Redesigning a nanobody against an ABM domain-containing protein from Chloroflexota

The target is an ABM domain-containing protein from Chloroflexota, and the binder is a nanobody of 121 residues. The site poses a mixed chemical problem. Target residues Val77, Tyr81, Pro82 and Phe91 offer nonpolar or aromatic surface, while Glu69, Glu75, Arg12 and Asp14 place charges around it. A binder must cover the first group without leaving the second unanswered or meeting it with like charge. All structures and rankings below were computed, and no binding was measured.

Target sequence: MPIYKTARFQVREDAIEIAKVAIETFVATVKAKEPKTLYYTSWQERDGPSRFLHHFAFEDEVAEQFHRETEWVQEFVSILYPTLVSDGVEFIDYIAVATTQR

Starting nanobody sequence: QVQLVESGGGLVQAGGSLRLSCTASGYTLSDFGLAWYRQAPGKERELVAAISILGTTAYADSVKGRFTISRDNTKNTVSLQMDSLKPEDTAVYYCNAFRFDLRTYTLESFWGQGTQVTVSS

Predicted structure:
């Protein structure tokens, strides 16, 4: 059963570009190396540009465990966390209700 | 438990250089992301530079091209080479080591006591 998650965080105002570069590299790596990660999307709030939402999904719990244990996830976290304003990232799990995606 | 000891701060004239060093005792830093922060009087603490577990570096715009962060896992240290120093760089500089376990969502984070850097004009 697919696993749906969000991650919300706020980056320090003087570190937004550092975070965006790291996010771009990370998402490209996920796309190339994680065939069982169904999607991984990063959004920056238009009117609050320090705030980010990542929306992502895994094929199943095995895929999620793989993602969490990869070296590129650990590397991304080690870049991202110094850029954050507060003590971390809010993770929330979701149950799919409806989607226009096939 | 990680204990961090900073050194290398002091007084320097504008245009000068300093090298800050931070050494962990009793533990290895190889599994940690590492960073330098600074705080000037009346200002919020700000990120100066970070270095990832695999050695990828990031810098605040205000120090890019002038400061260099590095890590030496064999000596269990992180360093900040500060060149072309300006009066605006005057602050207390803090070493930070952190490790985030995504399986438990637990942040393990350690801070040094801070070292004063003063840049006179």
């Amino acid at each position: 059963m697919p696993i749906y998650k969000t991650a919300r965080f706020q980056v320090r105002e003087d570190a937004i570009e550092i975070a965006k570069v790291a996010i771009e590299t990370f998402v490209a790596t996920v796309k190339a190396k994680e065939p069982k990660t169904l999607y991984y999307t990063s959004w920056q709030e238009r009117d609050g540009p320090s705030r980010f939402l990542h929306h992502f999904a895994f094929e199943d719990e095995v895929a999620e465990q793989f993602h969490r244990e990869t070296e590129w996830v650990q590397e991304f976290v080690s870049i991202l966390y110094p850029t954050l304003v507060s003590d971390g990232v809010e993770f929330i799990d979701y149950i799919a209700v409806a989607t226009t995606q096939r | 438990q990680v204990q961090l000891v900073e050194s290398g701060g002091g007084l320097v004239q504008a245009g000068g250089s300093l090298r800050l060093s931070c050494t962990a005792s009793g533990y290895t830093l190889s599994d940690f992301g590492l960073a330098w922060y600074r705080q000037a009087p009346g200002k919020e603490r700000e990120l100066v530079a970070a270095i990832s577990i695999l050695g990828t570096t990031a810098y605040a715009d205000s120090v890019k091209g002038r400061f260099t962060i590095s890590r030496d896992n064999t000596k269990n240290t992180v360093s900040l080479q500060m060149d072309s120093l300006k009066p605006e760089d005057t602050a207390v500089y803090y070493c930070n080591a952190f490790r985030f376990d995504l399986r438990t969502y637990t942040l393990e984070s350690f801070w040094g006591q801070g070292t004063q850097v003063t840049v006179s004009s």

Residues are numbered sequentially along each chain, not by an antibody scheme. In the starting model, binder residues Tyr37, Leu47 and Ala50 rested on target Pro82. Ser52 and Thr56 in CDR2 hydrogen-bonded to Glu75, and in CDR3 Phe98 and Phe100 covered Tyr81 while Arg103 formed a salt bridge with Glu69. This was the first working design. Each step below changed the working design of that moment, which was replaced only when a variant ranked better.

Step 1. The mutations were A35Y + Y59F + F100V. Predicted binding was far weaker, and the working design stayed as it was. Binder Ala35 (CDR1) had rested on target Pro82, Tyr59 (CDR2) had grazed Ile18, and Phe100 (CDR3) had lain against Val77 and Tyr81. The variant could not be placed reliably, so its contacts are unknown. Valine offers less surface than phenylalanine, which may have contributed, but the three effects cannot be separated.

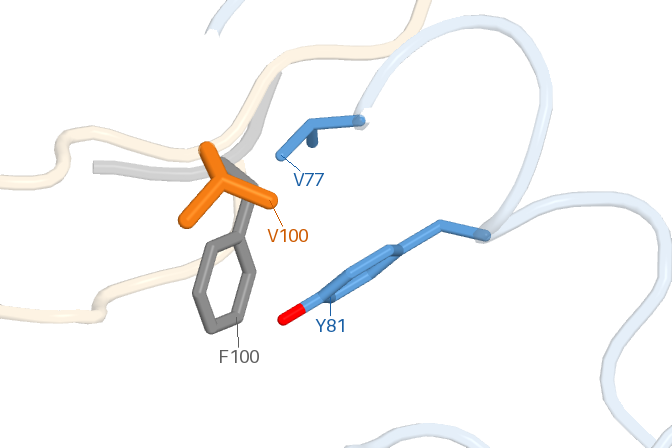
F100V beside target Val77 and Tyr81, with the old side chain gray, the new one orange and the target's residues blue. Only one of the repeated predictions is pictured each time, with dashes for its possible hydrogen bonds; the description keeps to bonds found in a majority of the models.

Step 2. Three neighbors in CDR2 were changed together: S52T + I53T + L54R. The variant ranked far worse and was set aside. Ser52 had hydrogen-bonded to target Glu75 and touched Ser78 and Ile79; Ile53 and Leu54 had made backbone hydrogen bonds to Ser78 and Glu75, respectively. No dependable placement emerged for the variant, so the contacts do not show which mutation did the harm.

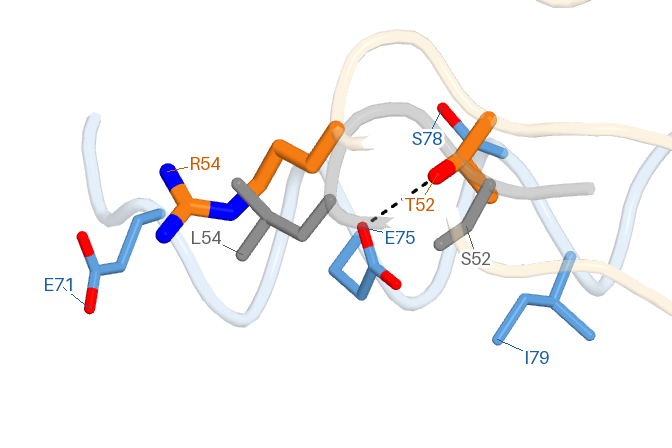
S52T and L54R, with target Glu71, Glu75, Ser78 and Ile79.

Step 3. The mutation was S109Q, in CDR3. It left the predicted affinity about the same, and the working design was kept. Ser109 had no steady contact with the target; Gln109 only brushed Asp87, while binder Ala35 lost its contact with Pro82. A position so little involved in the interface probably has little leverage over binding.

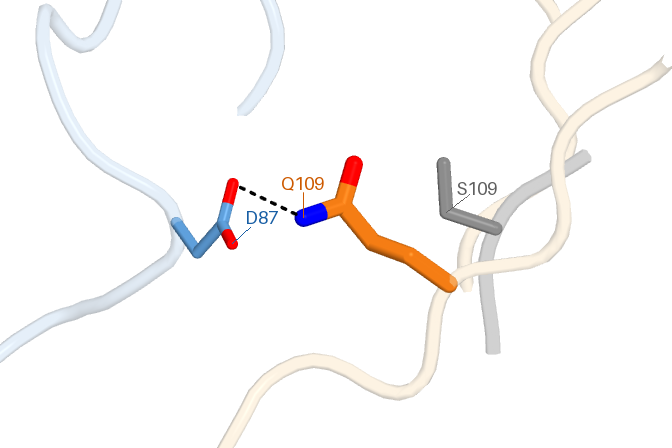
S109Q, with target Asp87.

Step 4. The mutation was I53P, in CDR2. The variant ranked better, so Pro53 entered the working design. Ile53 had made a backbone hydrogen bond to target Ser78 and rested on it; Pro53 touched Glu75 and Ser78 only lightly. Binder Ala58 gained a contact with Ile79. On balance the visible contacts do not explain the predicted gain.

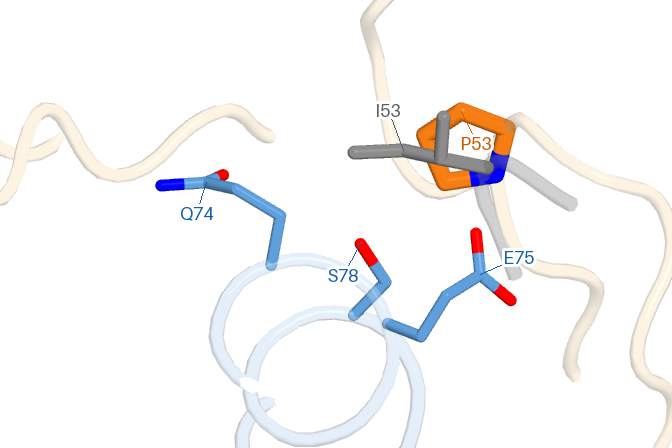
I53P, with target Gln74, Glu75 and Ser78.

Step 5. One mutation from each CDR was combined: G33E + P53R + Y105F. A large predicted loss followed, and none was kept. Gly33 had lightly touched target Ser78, Pro53 had sat near Glu75 and Ser78, and Tyr105 had lain against Arg68 and Phe91. The new interface could not be modelled with confidence, so the cause stays open among the three.

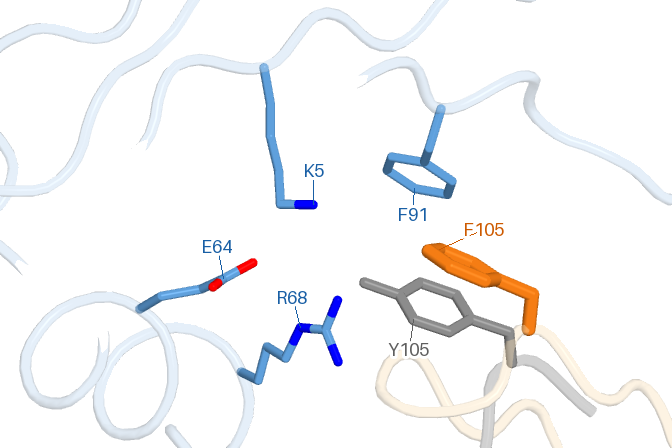
Y105F, with target Lys5, Glu64, Arg68 and Phe91.

Step 6. The mutation was Y105W, in CDR3. Its predicted binding was about level with that of the working design, which was retained. Tyr105 had lain against target Arg68 and Phe91; Trp105 kept the contact with Phe91 but not the one with Arg68. Both side chains are large and aromatic, which may be why the exchange cost so little.

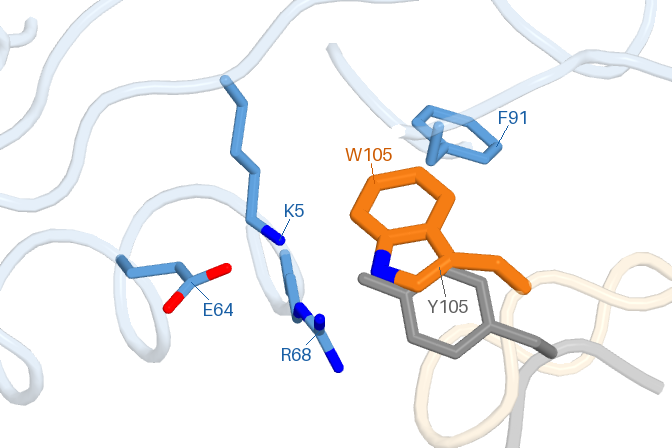
Y105W, with target Lys5, Glu64, Arg68 and Phe91.

Step 7. The mutation was G33E, now on its own. It is expected to reduce affinity greatly, and Gly33 was retained. This glycine, in CDR1, had only a light touch on target Ser78. No trustworthy pose was found with Glu33. The likely difficulty is a bulky, charged side chain where there had been none. This mutation alone could therefore account for a loss as large as that in step 5, though P53R and Y105F remain unjudged.

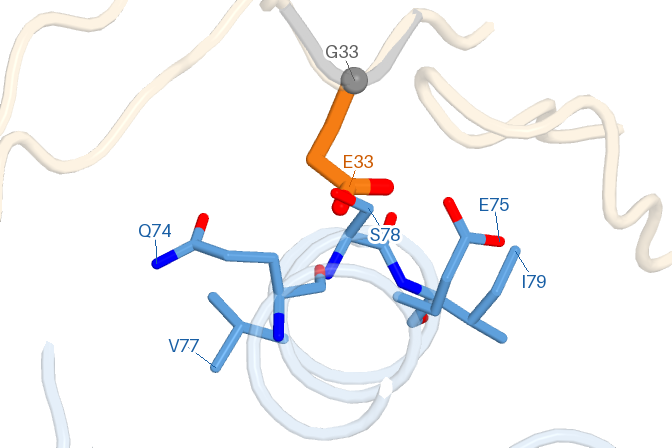
G33E laid onto the earlier design's pose, with target Gln74, Glu75, Val77, Ser78 and Ile79.

Step 8. Three CDR3 mutations were combined: F98L + L102G + S109T. Predicted binding was stronger, and all three were carried forward. Phe98 had covered target Ser78, Tyr81 and Pro82; Leu98 lay against Val77 and Tyr81. Gly102 kept the backbone hydrogen bond to Arg68 but lost Leu102's side-chain contacts with Arg68 and Val73. Position 109 still had no steady contact. Elsewhere, binder Glu44 formed a salt bridge with Arg12, and Phe100 reached Val73 and made a backbone hydrogen bond to Gln74. These new contacts may have helped, but no single mutation can be credited.

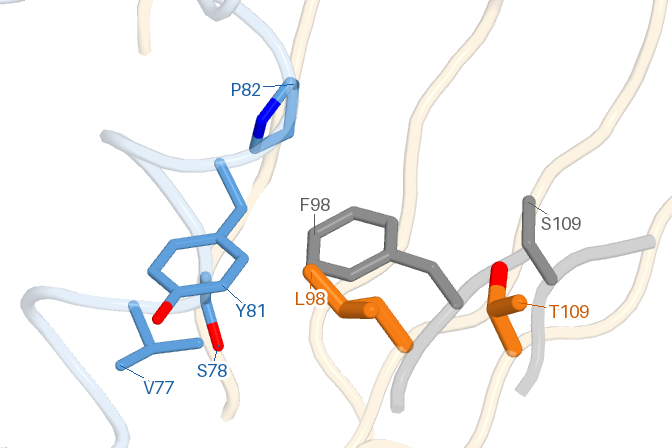
F98L and S109T, with target Val77, Ser78, Tyr81 and Pro82.

Step 9. The mutations were P53A + L54R + L107M. The variant ranked far worse, and the working design was unchanged. Pro53's light contacts with target Gln74, Glu75 and Ser78 disappeared with alanine. Arg54 gained a salt bridge with Glu71, and Met107 touched Val77 as well as Tyr81. The added contacts did not rescue the design, and they do not explain its fall.

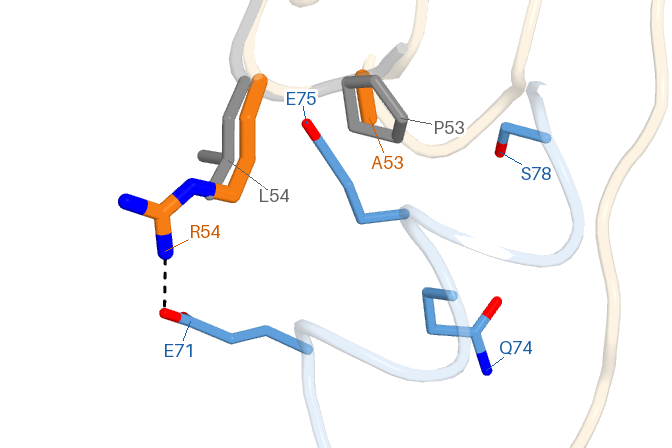
L54R and P53A, with target Glu71, Gln74, Glu75 and Ser78.

Step 10. The mutations were S52D + L54T + L98P. They brought a large predicted loss and were dropped. Ser52 had hydrogen-bonded to target Glu75, Leu54 had rested on the same residue, and Leu98 had covered Val77 and Tyr81. The variant's pose was too uncertain to read. Asp52 would bring negative charge toward Glu75, a plausible source of repulsion, but the other two mutations may matter as much.

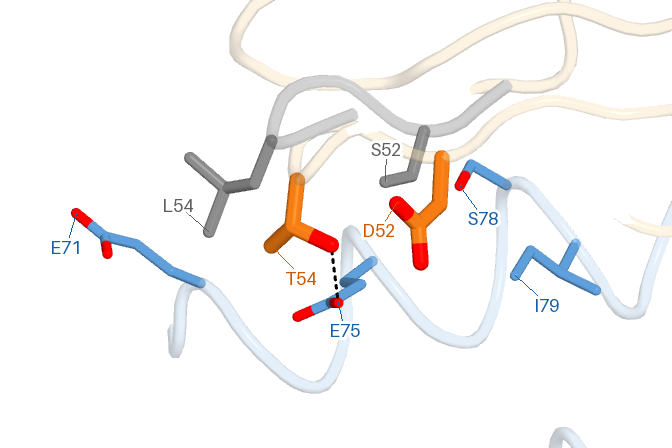
S52D and L54T, with target Glu71, Glu75, Ser78 and Ile79.

Step 11. The mutations were G33Q + Y59W + F100E. Predicted binding was far weaker, and the working design stood. Gly33 and Tyr59 had made only light contacts, with target Ser78 and Ile18. Phe100 had rested on Val73 and Val77, with a backbone hydrogen bond to Gln74. The model gave no reliable new interface. Glutamate is poorly suited to a nonpolar valine surface, so F100E may have hurt, though it was not tested alone.

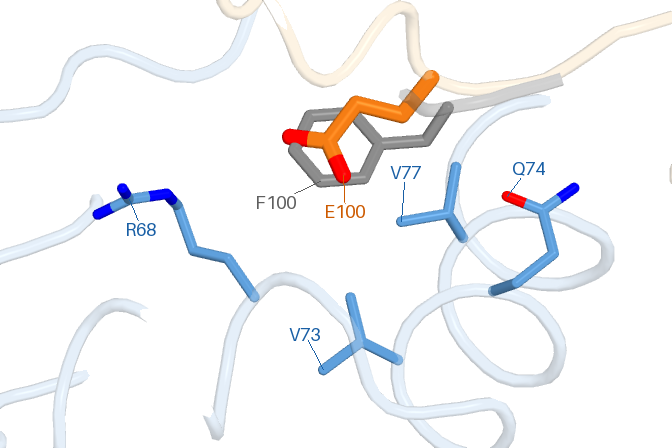
F100E laid onto the earlier design's pose, with target Arg68, Val73, Gln74 and Val77.

Step 12. The mutation was L54E, in CDR2. This single change ranked far worse, and Leu54 stayed. The backbone hydrogen bond to target Glu75 and the contact with that residue both survived, but Glu54 now set a second negative charge beside it. The salt bridge between binder Glu44 and target Arg12 was also lost. Repulsion between the two glutamates is the likeliest reason.

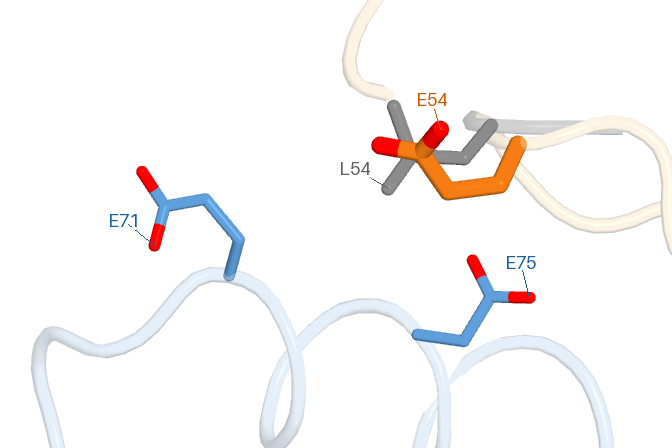
L54E, with target Glu71 and Glu75.

Step 13. The mutation was S52K, also in CDR2. It is expected to reduce affinity sharply, and Ser52 was kept. The serine had hydrogen-bonded to target Glu75 and rested on Glu75 and Ile79. With Lys52 the binder could not be placed confidently, even though lysine's charge is opposite to glutamate's. The longer side chain may simply be too large for a place held by a small one.

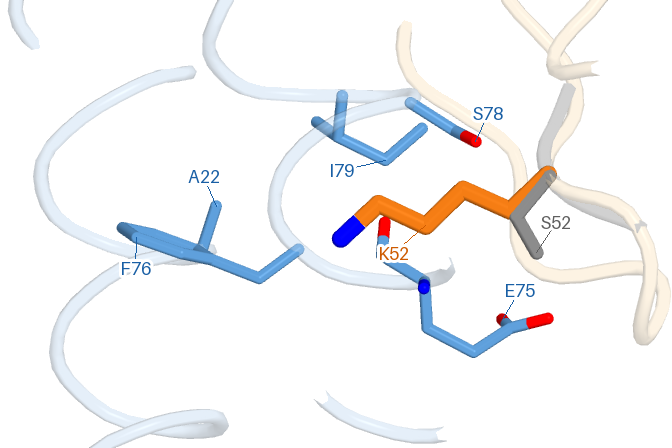
S52K laid onto the earlier design's pose, with target Ala22, Glu75, Phe76, Ser78 and Ile79.

Step 14. Three CDR3 mutations were combined: R99Y + Y105W + L107V. The variant ranked better, and all three joined the working design. Arg99 had grazed target Gln74, whereas Tyr99 had no steady contact. Tyr105 had hydrogen-bonded to Arg68 and lain against it; Trp105 covered Arg68, Val73, Val77 and Phe91 and hydrogen-bonded to Tyr81. Val107 kept Leu107's contact with Tyr81. The broad aromatic surface of tryptophan may have helped, but Y105W had made little difference alone in step 6, so the gain belongs to the group.

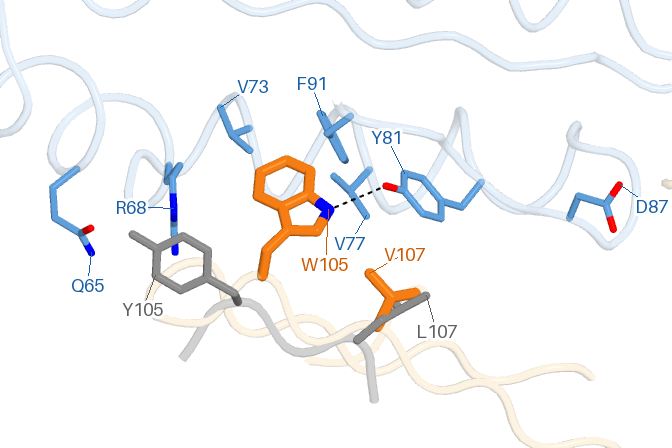
Y105W and L107V, with target Gln65, Arg68, Val73, Val77, Tyr81, Asp87 and Phe91.

Step 15. The mutations were L54W + L98G + G102P. Predicted binding was far weaker, and none was adopted. Trp54 touched target Glu71, Gln74 and Glu75 but lost the backbone hydrogen bond to Glu75. Gly98 gave up Leu98's contact with Tyr81, while Pro102 kept the backbone hydrogen bond to Arg68. Trp105 also lost its hydrogen bond to Tyr81. Removing the nonpolar side chain at position 98 may have contributed.

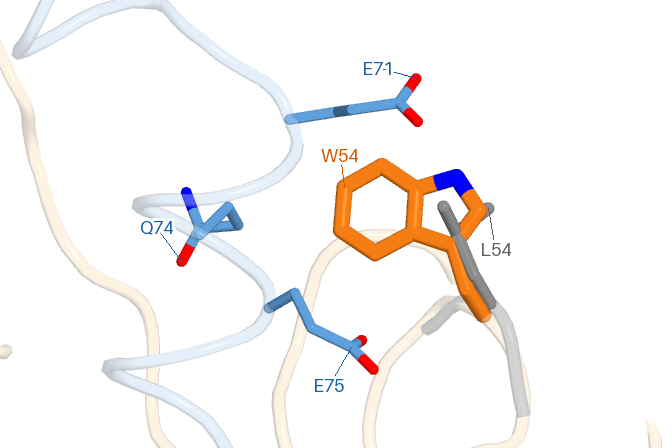
L54W, with target Glu71, Gln74 and Glu75.

Step 16. The mutation was F100L, in CDR3. Its rank was nearly the same, so Phe100 remained. The phenylalanine had rested on target Val73, Gln74 and Val77; Leu100 kept the last two and added a backbone hydrogen bond to Gln74. Trp105's hydrogen bond to Tyr81 was lost. Leucine is also nonpolar and fairly large, which may explain why it served about as well.

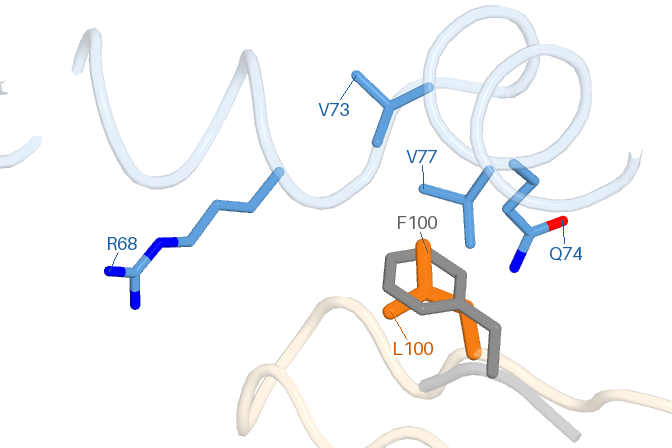
F100L, with target Arg68, Val73, Gln74 and Val77.

Step 17. The mutations were G33A + Y59W + G102P. They produced a large predicted loss, and the working design was left alone. Ala33 made a firmer contact with target Ser78 than Gly33 had, and Trp59 still only grazed Ile18. Pro102 lost Gly102's backbone hydrogen bond to Arg68, and binder Arg103 lost its contact with Glu69. Those losses may have weakened the CDR3 side, but the mutations were not separated.

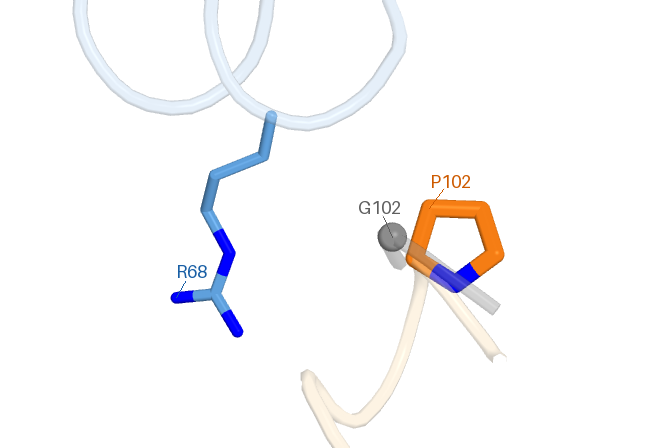
G102P, with target Arg68.

Step 18. The mutations were D31Y + P53T + G102Y. The variant ranked far worse and was not carried forward. Tyr31 lost Asp31's backbone hydrogen bond to target Gln74. Thr53 gained hydrogen bonds to Glu75 and Ser78, and Tyr102 touched Arg68 and Glu69. Meanwhile, framework residues Tyr37 and Arg45 lost their hydrogen bonds to Pro82 and Arg12, and Leu47 lost its contact with Thr83. The losses in the framework may have outweighed the local gains.

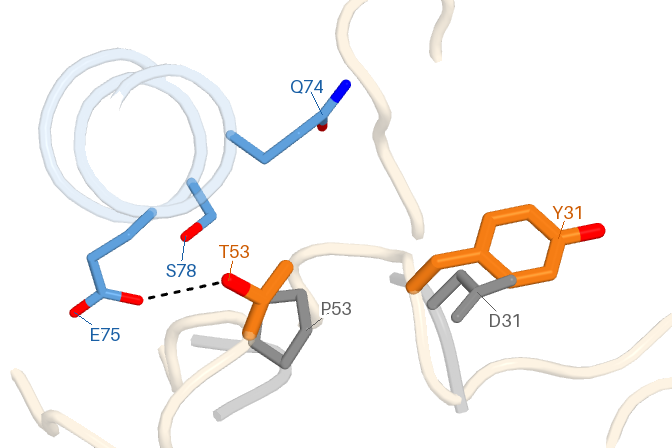
P53T and D31Y, with target Gln74, Glu75 and Ser78.

Step 19. The mutations were G33D + S52R + Y59E. Predicted binding was again far weaker, and the working design was retained. The whole binder shifted on the target. Asp33 and Glu59 had no steady contacts, and Arg52 merely brushed Gln74, without Ser52's hydrogen bond to Glu75. Tyr37 and Arg45 also lost their hydrogen bonds to Pro82 and Arg12. Placing three charged side chains at once may have displaced the binder, but their separate effects are unknown.

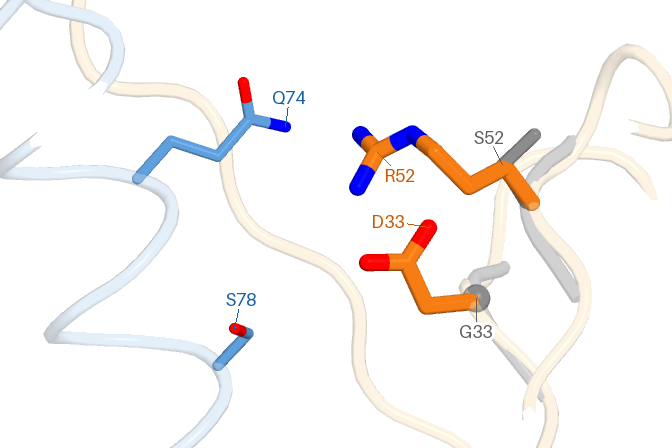
S52R and G33D, with the old binder laid onto the new pose and target Gln74 and Ser78 shown.

The overall best was the working design set in step 14. It differs from the start by I53P + F98L + L102G + S109T + R99Y + Y105W + L107V, and it ranks far better in prediction.

Final nanobody sequence: QVQLVESGGGLVQAGGSLRLSCTASGYTLSDFGLAWYRQAPGKERELVAAISPLGTTAYADSVKGRFTISRDNTKNTVSLQMDSLKPEDTAVYYCNALYFDGRTWTVETFWGQGTQVTVSS

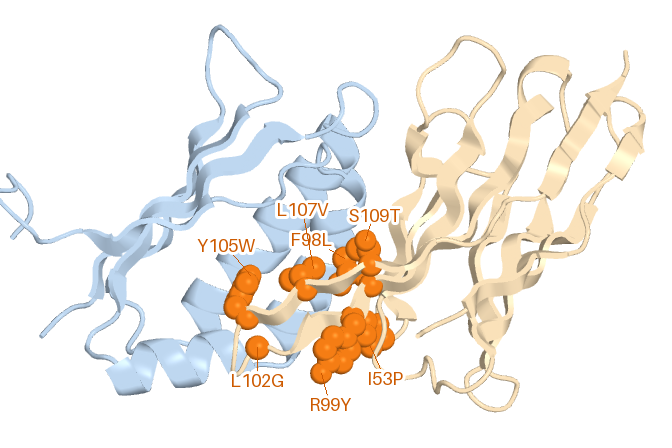
The whole final complex, with the target pale blue, the binder pale orange and the side chains that differ from the start shown as orange spheres.

What this target wants from a binder, as far as the predictions go, is a nonpolar and aromatic CDR3 beside a compact CDR2. At position 105 they favor a large aromatic side chain over target Arg68, Val73, Val77 and Phe91. Tryptophan was neutral alone but belonged to a group that gained. Position 100 appears to need a sizable nonpolar side chain: phenylalanine and leucine ranked alike, while the groups containing valine or glutamate fell. Leucine at 98 and valine at 107 both rest on Tyr81, though each arrived with other mutations.

In CDR2, the predictions favor a small serine at 52, hydrogen-bonded to Glu75. Lysine alone was costly there, and every group that replaced this serine fell. Leucine suits position 54, where glutamate alone was costly and arginine, threonine and tryptophan appeared only in groups that fell. Proline at 53 gave a gain by itself, for reasons the contacts do not reveal. Glycine is favored at 33, since glutamate alone was harmful there, and probably at 102, where the evidence comes only from combined mutations. The framework contacts of Tyr37, Arg45 and Leu47 with Pro82, Arg12 and Thr83 also seem worth preserving.

Above all, the predictions advise against placing negative charge beside Glu75 or bulk at positions 33 and 52. Nor is a positive charge near the target's glutamates a dependable remedy, because a new salt bridge or an opposite charge did not prevent a large predicted loss.